# Design review: a minibinder against the flagellar secretion chaperone FliS

The binder covered a largely helical face of FliS from Syntrophobacterales, where aliphatic and aromatic side chains lie among glutamines, arginines and a glutamate. The target's N-terminus adjoined one end of this surface.

Target sequence: MPNPVDTYRKTGVETADPLKLVIMCYDAVIDDLRKAKEYHQEKNLEATYDRVRHAQDVITELLVALDYEKGGDIAVNLGRLYNFVLRQLIVVNSRTDPQHYETLIKLLEELKGAWEQIATQQGASLGTQNGGTIVG

Starting binder, 80 residues: MSESERRLIILILLNFADDMRTMYRMMRKEEKELIDKIENTKDPKERERLIKELIELRKDYSEDKLKEVEKKIEALERML

The two are predicted to dock like this:
């Protein structure tokens, strides 16, 4: 069974927690889309497009970071999902229905939930190594 | 691998597969909308643009791909 932790390329530089960084990227995109929806309903199109552009930039970083050799089918399918979301954001215009934003947000929230479950599993494994402390 | 860990992995795979199903269902809707626009557009340049768009969509989407994902979801659900 493929290991989802290997979906993204590791940098050659020390990073704190690569999965935490992925989750933070998802949070940023979801926040961007929620605000884009709000600005759109207020007819503030400049703010709408600024948020959509930032979301596209973050999703592009996630797409480029995919490690297809180690991530296997999960990485391939994520690449398809990210390209799909990018396409949906390119066609956003003044007539875009607010439901369109909600659909993309829910898709990203479901992916984020999967990464959070993986992160929790890794934290639980690390948490079983409890070193000596003043209390313990 | 514990039973709890196996079950968690299956649930994670279901989340990814569900998103793939959602994506392909949206692409199916896009395909139907594109076909309708192509049939109703009278401007030859616009029709050519729409046909190119449909060809690009079909590189990523087919009914077989949607069926494959739906079967994968069913198989994963049986493993729970």

All structures and binding outcomes described here came from a structure prediction model and were not measured.

The starting binder met FliS through its first helix, which is where every mutation below was made. The early turns lay against target M1, Q117 and Q121, the middle crossed target I74, L81, E110 and L111, and the later turns reached target F84, R87 and Q88. Each variant added one mutation to the incumbent, the best design up to that point, and was compared with it.

## 1. I12F

I12F was predicted to be highly beneficial. The binder's isoleucine had touched only target Q117 and I118, whereas phenylalanine kept I118 and reached target P4, I74, L111, A114 and W115. The ring probably filled a hydrophobic recess that the shorter side chain could not. Nearby contacts also rearranged, with binder E5 gaining a hydrogen bond to target S125. This variant became the incumbent.

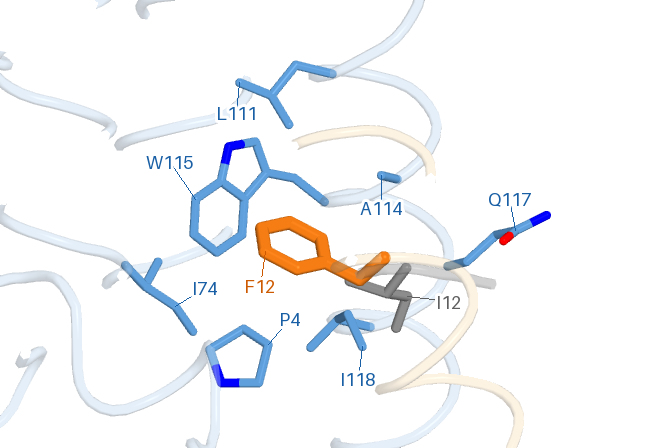
I12F is shown with the old side chain in gray, the new one in orange, and target residues including I74, W115 and I118 in blue. Here and below, any dashes link polar atoms that lie close in one sampled model; the text counts only contacts that most of the models share.

## 2. I9Y

I9Y was predicted to be severely harmful and was rejected. Isoleucine had rested against target M1 and P4, but with tyrosine the binder could not be placed reliably. A bulky ring may fit poorly beside the target's N-terminus, although there was no dependable structure in which to check this.

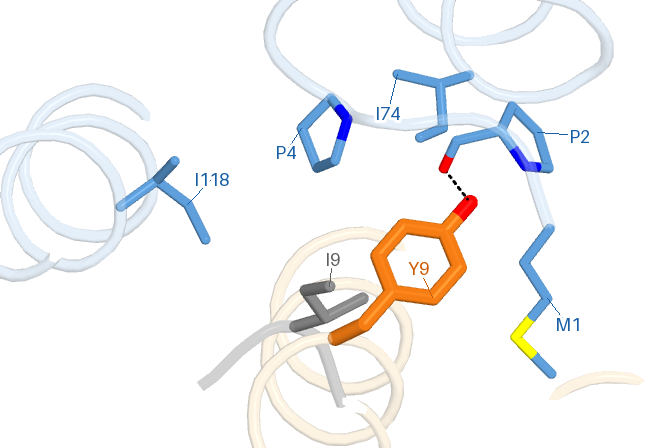
I9Y is shown with target M1, P2, P4, I74 and I118.

## 3. Y24R

For Y24R, the predicted effect was strongly deleterious. The tyrosine had only grazed target R80, yet replacing it left the binding mode uncertain. Repulsion between two arginines is one possibility, and loss of support for the binder's own fold is another. So slight a contact did not explain the size of the effect. Y24 was retained.

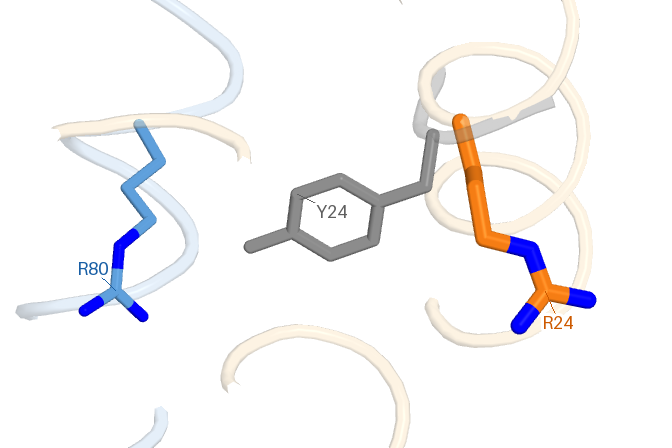
Y24R is shown beside target R80.

## 4. D19A

D19A was predicted to be helpful. Aspartate had lain against target L107 with its negative charge close to target E110, while alanine contacted target L111. Removing a carboxylate from among leucines and a like charge plausibly eased both repulsion and the cost of shedding water.

The binder also shifted, bringing its L11, N15 and F16 against target Q117, G113 and L81, respectively, and giving up a few contacts, including the hydrogen bond to target S125. The mutation was carried forward alongside I12F.

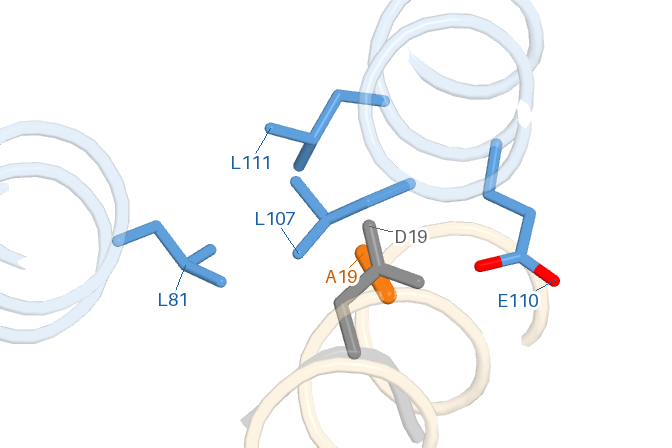
D19A is shown among target L81, L107, E110 and L111.

## 5. L8A

The prediction for L8A was beneficial. Both leucine and alanine contacted target Q121, and in the variant binder E5 settled against that glutamine too. A small, helix-favoring residue may suit this polar edge better than a large hydrophobic one, though the contacts changed too little to establish a cause. The incumbent now carried L8A, I12F and D19A.

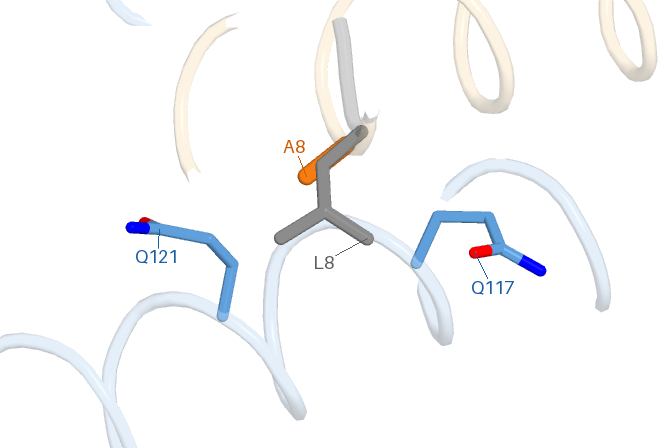
L8A is shown with target Q117 and Q121.

## 6. E5K

The charge reversal E5K was predicted to be neutral. Glutamate had leaned on target Q121, which lysine scarcely reached. Neither that contact nor the sign of the charge appeared to matter much, and the incumbent stood.

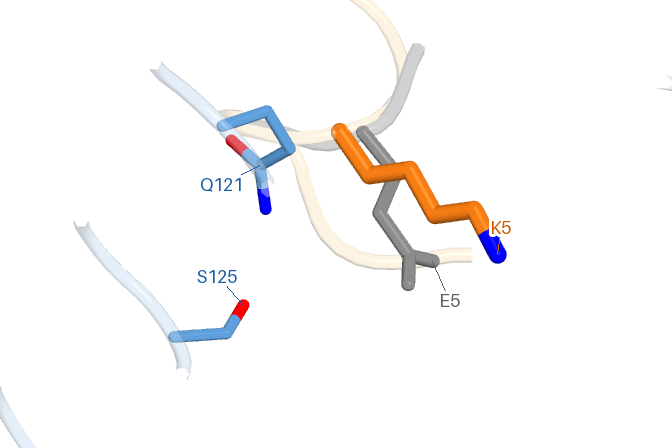
E5K is shown near target Q121 and S125.

## 7. E30Y

E30Y was predicted to be harmful. Glutamate had formed a hydrogen bond with target Q88, whereas tyrosine found no stable partner on FliS. Elsewhere, binder Y61 met target F84 and binder F16 lost target I74. The ring probably could not reproduce the polar contact of the flexible carboxylate, and E30 stayed.

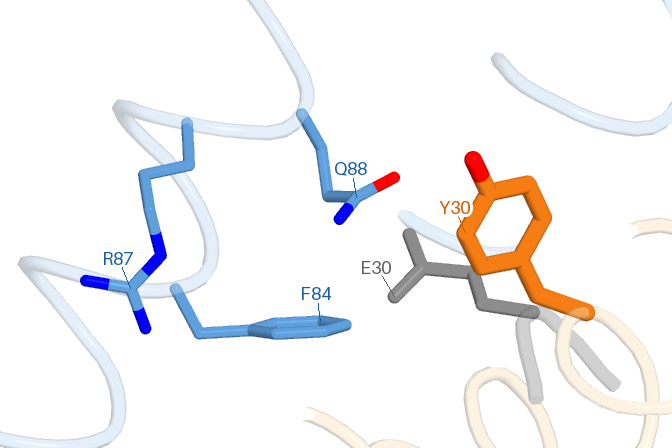
E30Y is shown with target F84, R87 and Q88.

## 8. F16M

F16M was predicted to be harmless, with no clear gain. Methionine preserved the ring's contacts with target I74, N77 and L78 but lost L81 and L111, while binder A19 picked up target L81. A flexible hydrophobic chain thus seemed adequate here, perhaps with help from its neighbor. The incumbent was unchanged.

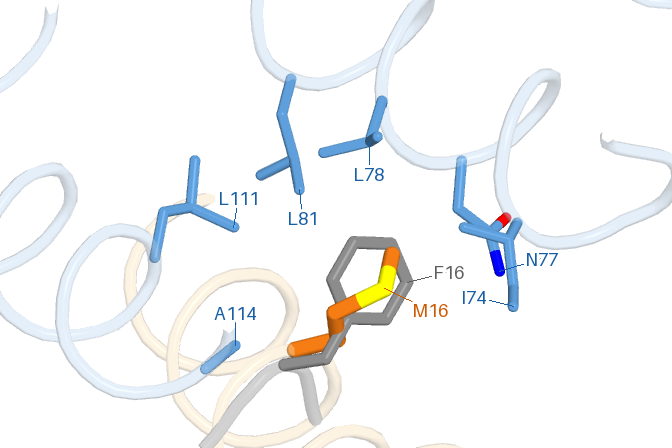
F16M is shown among target I74, N77, L78, L81, L111 and A114.

## 9. F12L

A strongly deleterious effect was predicted for F12L. Phenylalanine had engaged target M1, P4, I74, A114, W115 and I118, while leucine reached only Q117 and I118, just as the original isoleucine had. With both aliphatic residues falling short, the recess appeared to need the size and shape of the ring as well as hydrophobicity. F12 was kept.

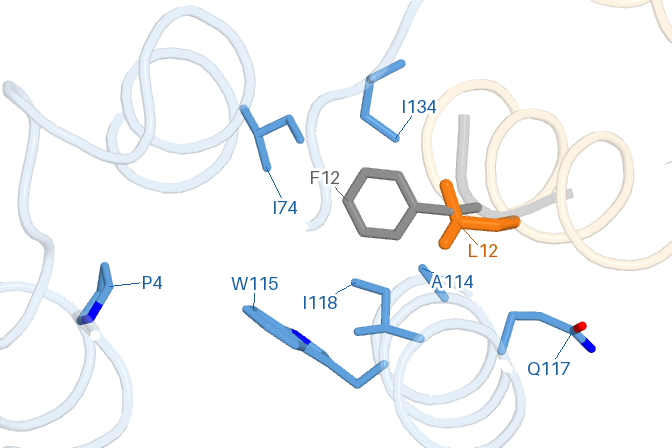
F12L is shown with target residues including P4, I74, W115, Q117 and I118.

## 10. K29S

K29S was neutral in the prediction and was not adopted. Lysine had placed its positive charge near target R95, and serine made no lasting contact with FliS. Removing this like-charge pair brought no evident benefit, possibly because a flexible lysine and an arginine on a loop can readily avoid each other.

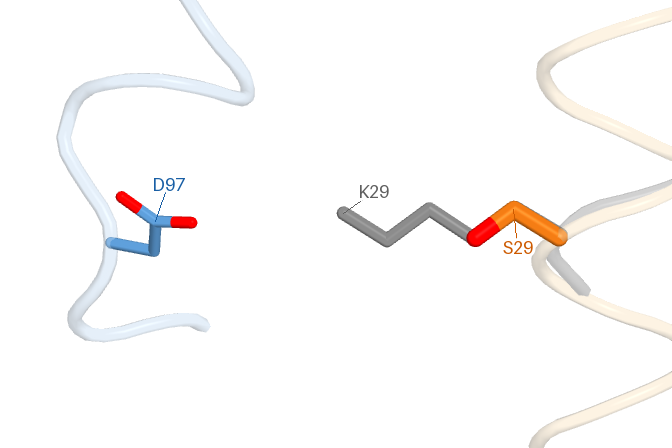
K29S is shown with target D97.

## 11. F16L

F16L was predicted to be harmless but did not displace the incumbent. Like methionine, leucine held target I74, N77 and L78 and gave up L81 and L111. Neighbors may have compensated: binder L13 reached target I74, and binder A19 gained a contact with target L81 and a backbone hydrogen bond to target E110. The same substitution that was costly at binder position 12 was therefore tolerated one turn away.

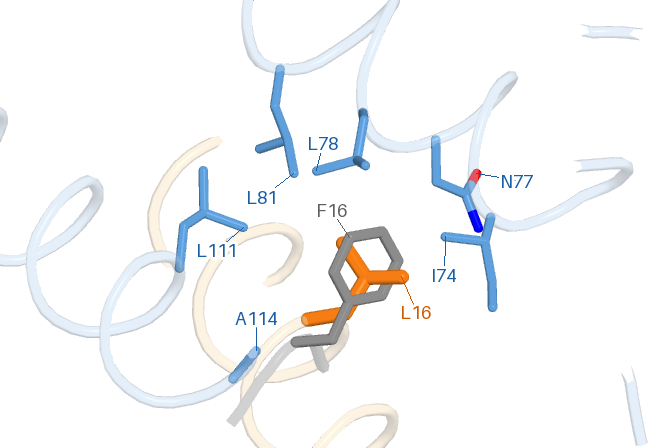
F16L is shown among target I74, N77, L78, L81, L111 and A114.

## 12. M23F

M23F was predicted to be deleterious. Phenylalanine kept methionine's contacts with target L81 and F84 and added R80, which also formed hydrogen bonds with binder Y24 and D60. However, binder K65 came near that arginine's like charge, binder F16 lost target L81, and binder M26 lost target Q88. The rigid ring may have disturbed more than its new contacts repaid. M23 remained.

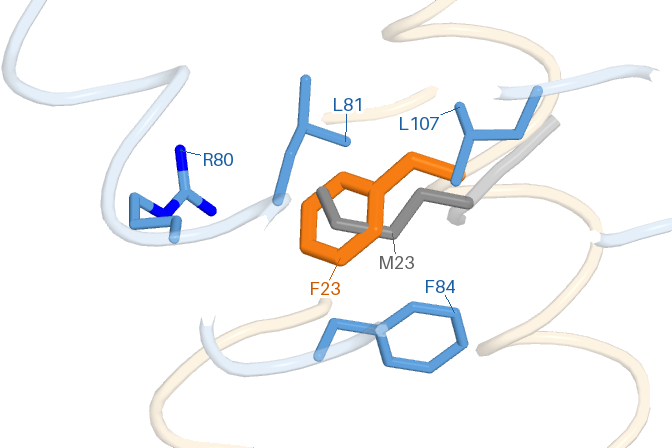
M23F is shown with target R80, L81, F84 and L107.

## 13. L11T

The prediction marked L11T as harmful, and it was set aside. Both side chains touched target Q117, so the contacts did not explain the difference. Threonine's smaller nonpolar surface and lower helix propensity are possible causes.

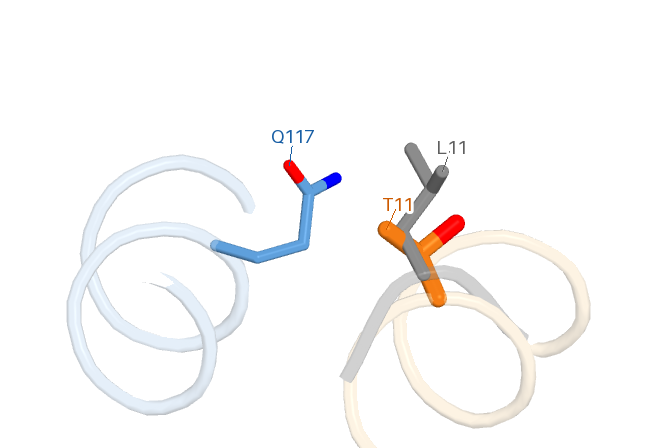
L11T is shown beside target Q117.

## 14. F16P

F16P was predicted to be very harmful. Proline touched only target A114, abandoning I74, N77, L78, L81 and L111, although binder A19 gained target L81 and L107. Unlike methionine or leucine, proline could not reach across this patch. Lacking a backbone amide hydrogen, it probably also strained the middle of the binding helix. The incumbent kept F16.

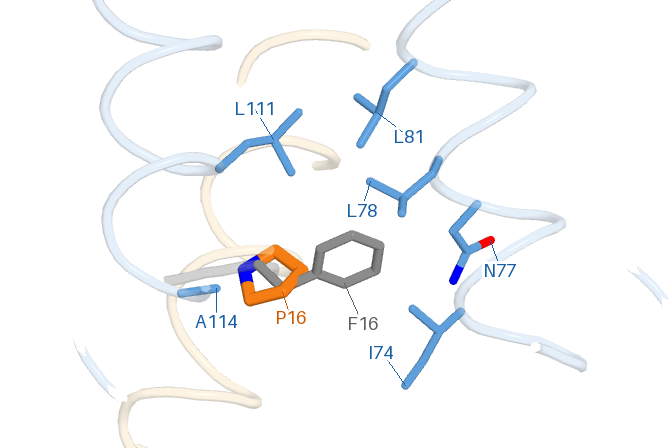
F16P is shown among target I74, N77, L78, L81, L111 and A114.

## 15. M20N

For M20N, the predicted outcome was neutral. Methionine had lain against target N77 and L81, and asparagine kept the L81 contact while forming a hydrogen bond with N77. Binder R25 also came near the like charge of target K106. Polar bonding may have roughly replaced nonpolar packing at this mixed site. The mutation was not carried forward.

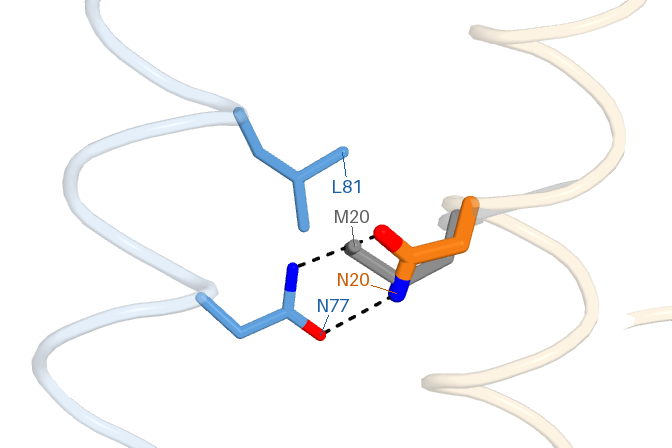
M20N is shown with target N77 and L81.

## 16. A19V

A19V was predicted to be harmless, without improving on the incumbent. Where alanine had touched only target L111, valine also met L81, L107 and E110. Among other rearrangements, binder N15 lost target G113 and A114, and binder F16 lost target L81, so gains and losses may have cancelled. Either small, uncharged residue seemed acceptable, and alanine stayed.

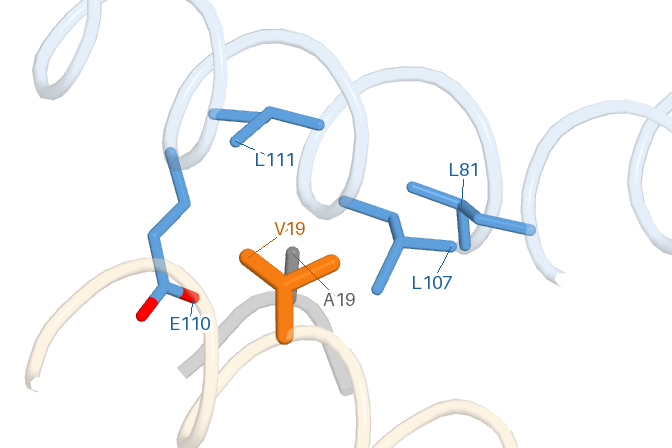
A19V is shown among target L81, L107, E110 and L111.

## 17. T22R

T22R was predicted to be neutral. Threonine had contacted target L107 and formed a hydrogen bond with E110. Arginine kept L107, extended to target T103 and K106, and made a salt bridge with E110. The cost of ordering and desolvating a long charged chain may have offset those additions. The incumbent held.

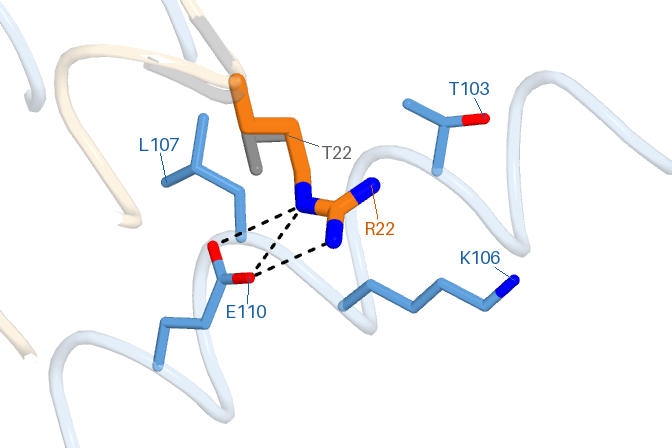
T22R is shown with target T103, K106, L107 and E110.

## The resulting design

The best design overall was variant 5, which combined L8A, I12F and D19A. Together these mutations were predicted to be highly beneficial relative to the start, and the interface was modelled with confidence.

Final sequence: MSESERRAIILFLLNFADAMRTMYRMMRKEEKELIDKIENTKDPKERERLIKELIELRKDYSEDKLKEVEKKIEALERML

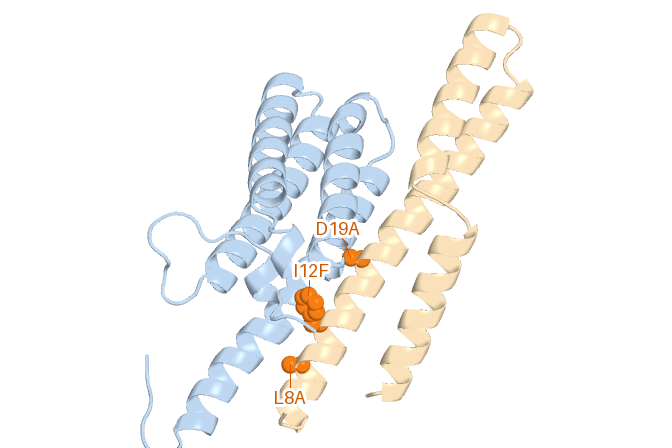
The whole final complex is shown with the target in pale blue, the binder in pale orange, and the side chains that differ from the start as orange spheres.

## What FliS wants from a binder

The predictions favored a helix anchored by phenylalanine at binder position 12, seated among target P4, I74, A114, W115 and I118. Binder position 16 suited a sizeable hydrophobic side chain against target I74 and L78, with phenylalanine, methionine and leucine about equal. Small, uncharged alanine or valine suited binder position 19 near target E110 and L111, and alanine was preferred to leucine at binder position 8.

Around this core, the predictions favored keeping binder I9, L11, M23 and Y24, along with E30 and its hydrogen bond to target Q88, though each was compared with only one alternative. Binder positions 5, 20, 22 and 29 each accepted a polar or charged replacement without benefit, even when it added a hydrogen bond or salt bridge.

The binder choices most strongly disfavored were isoleucine or leucine at 12, proline at 16, tyrosine at 9 and arginine at 24. The predictions also argued against aspartate at 19, threonine at 11, phenylalanine at 23 and tyrosine at 30.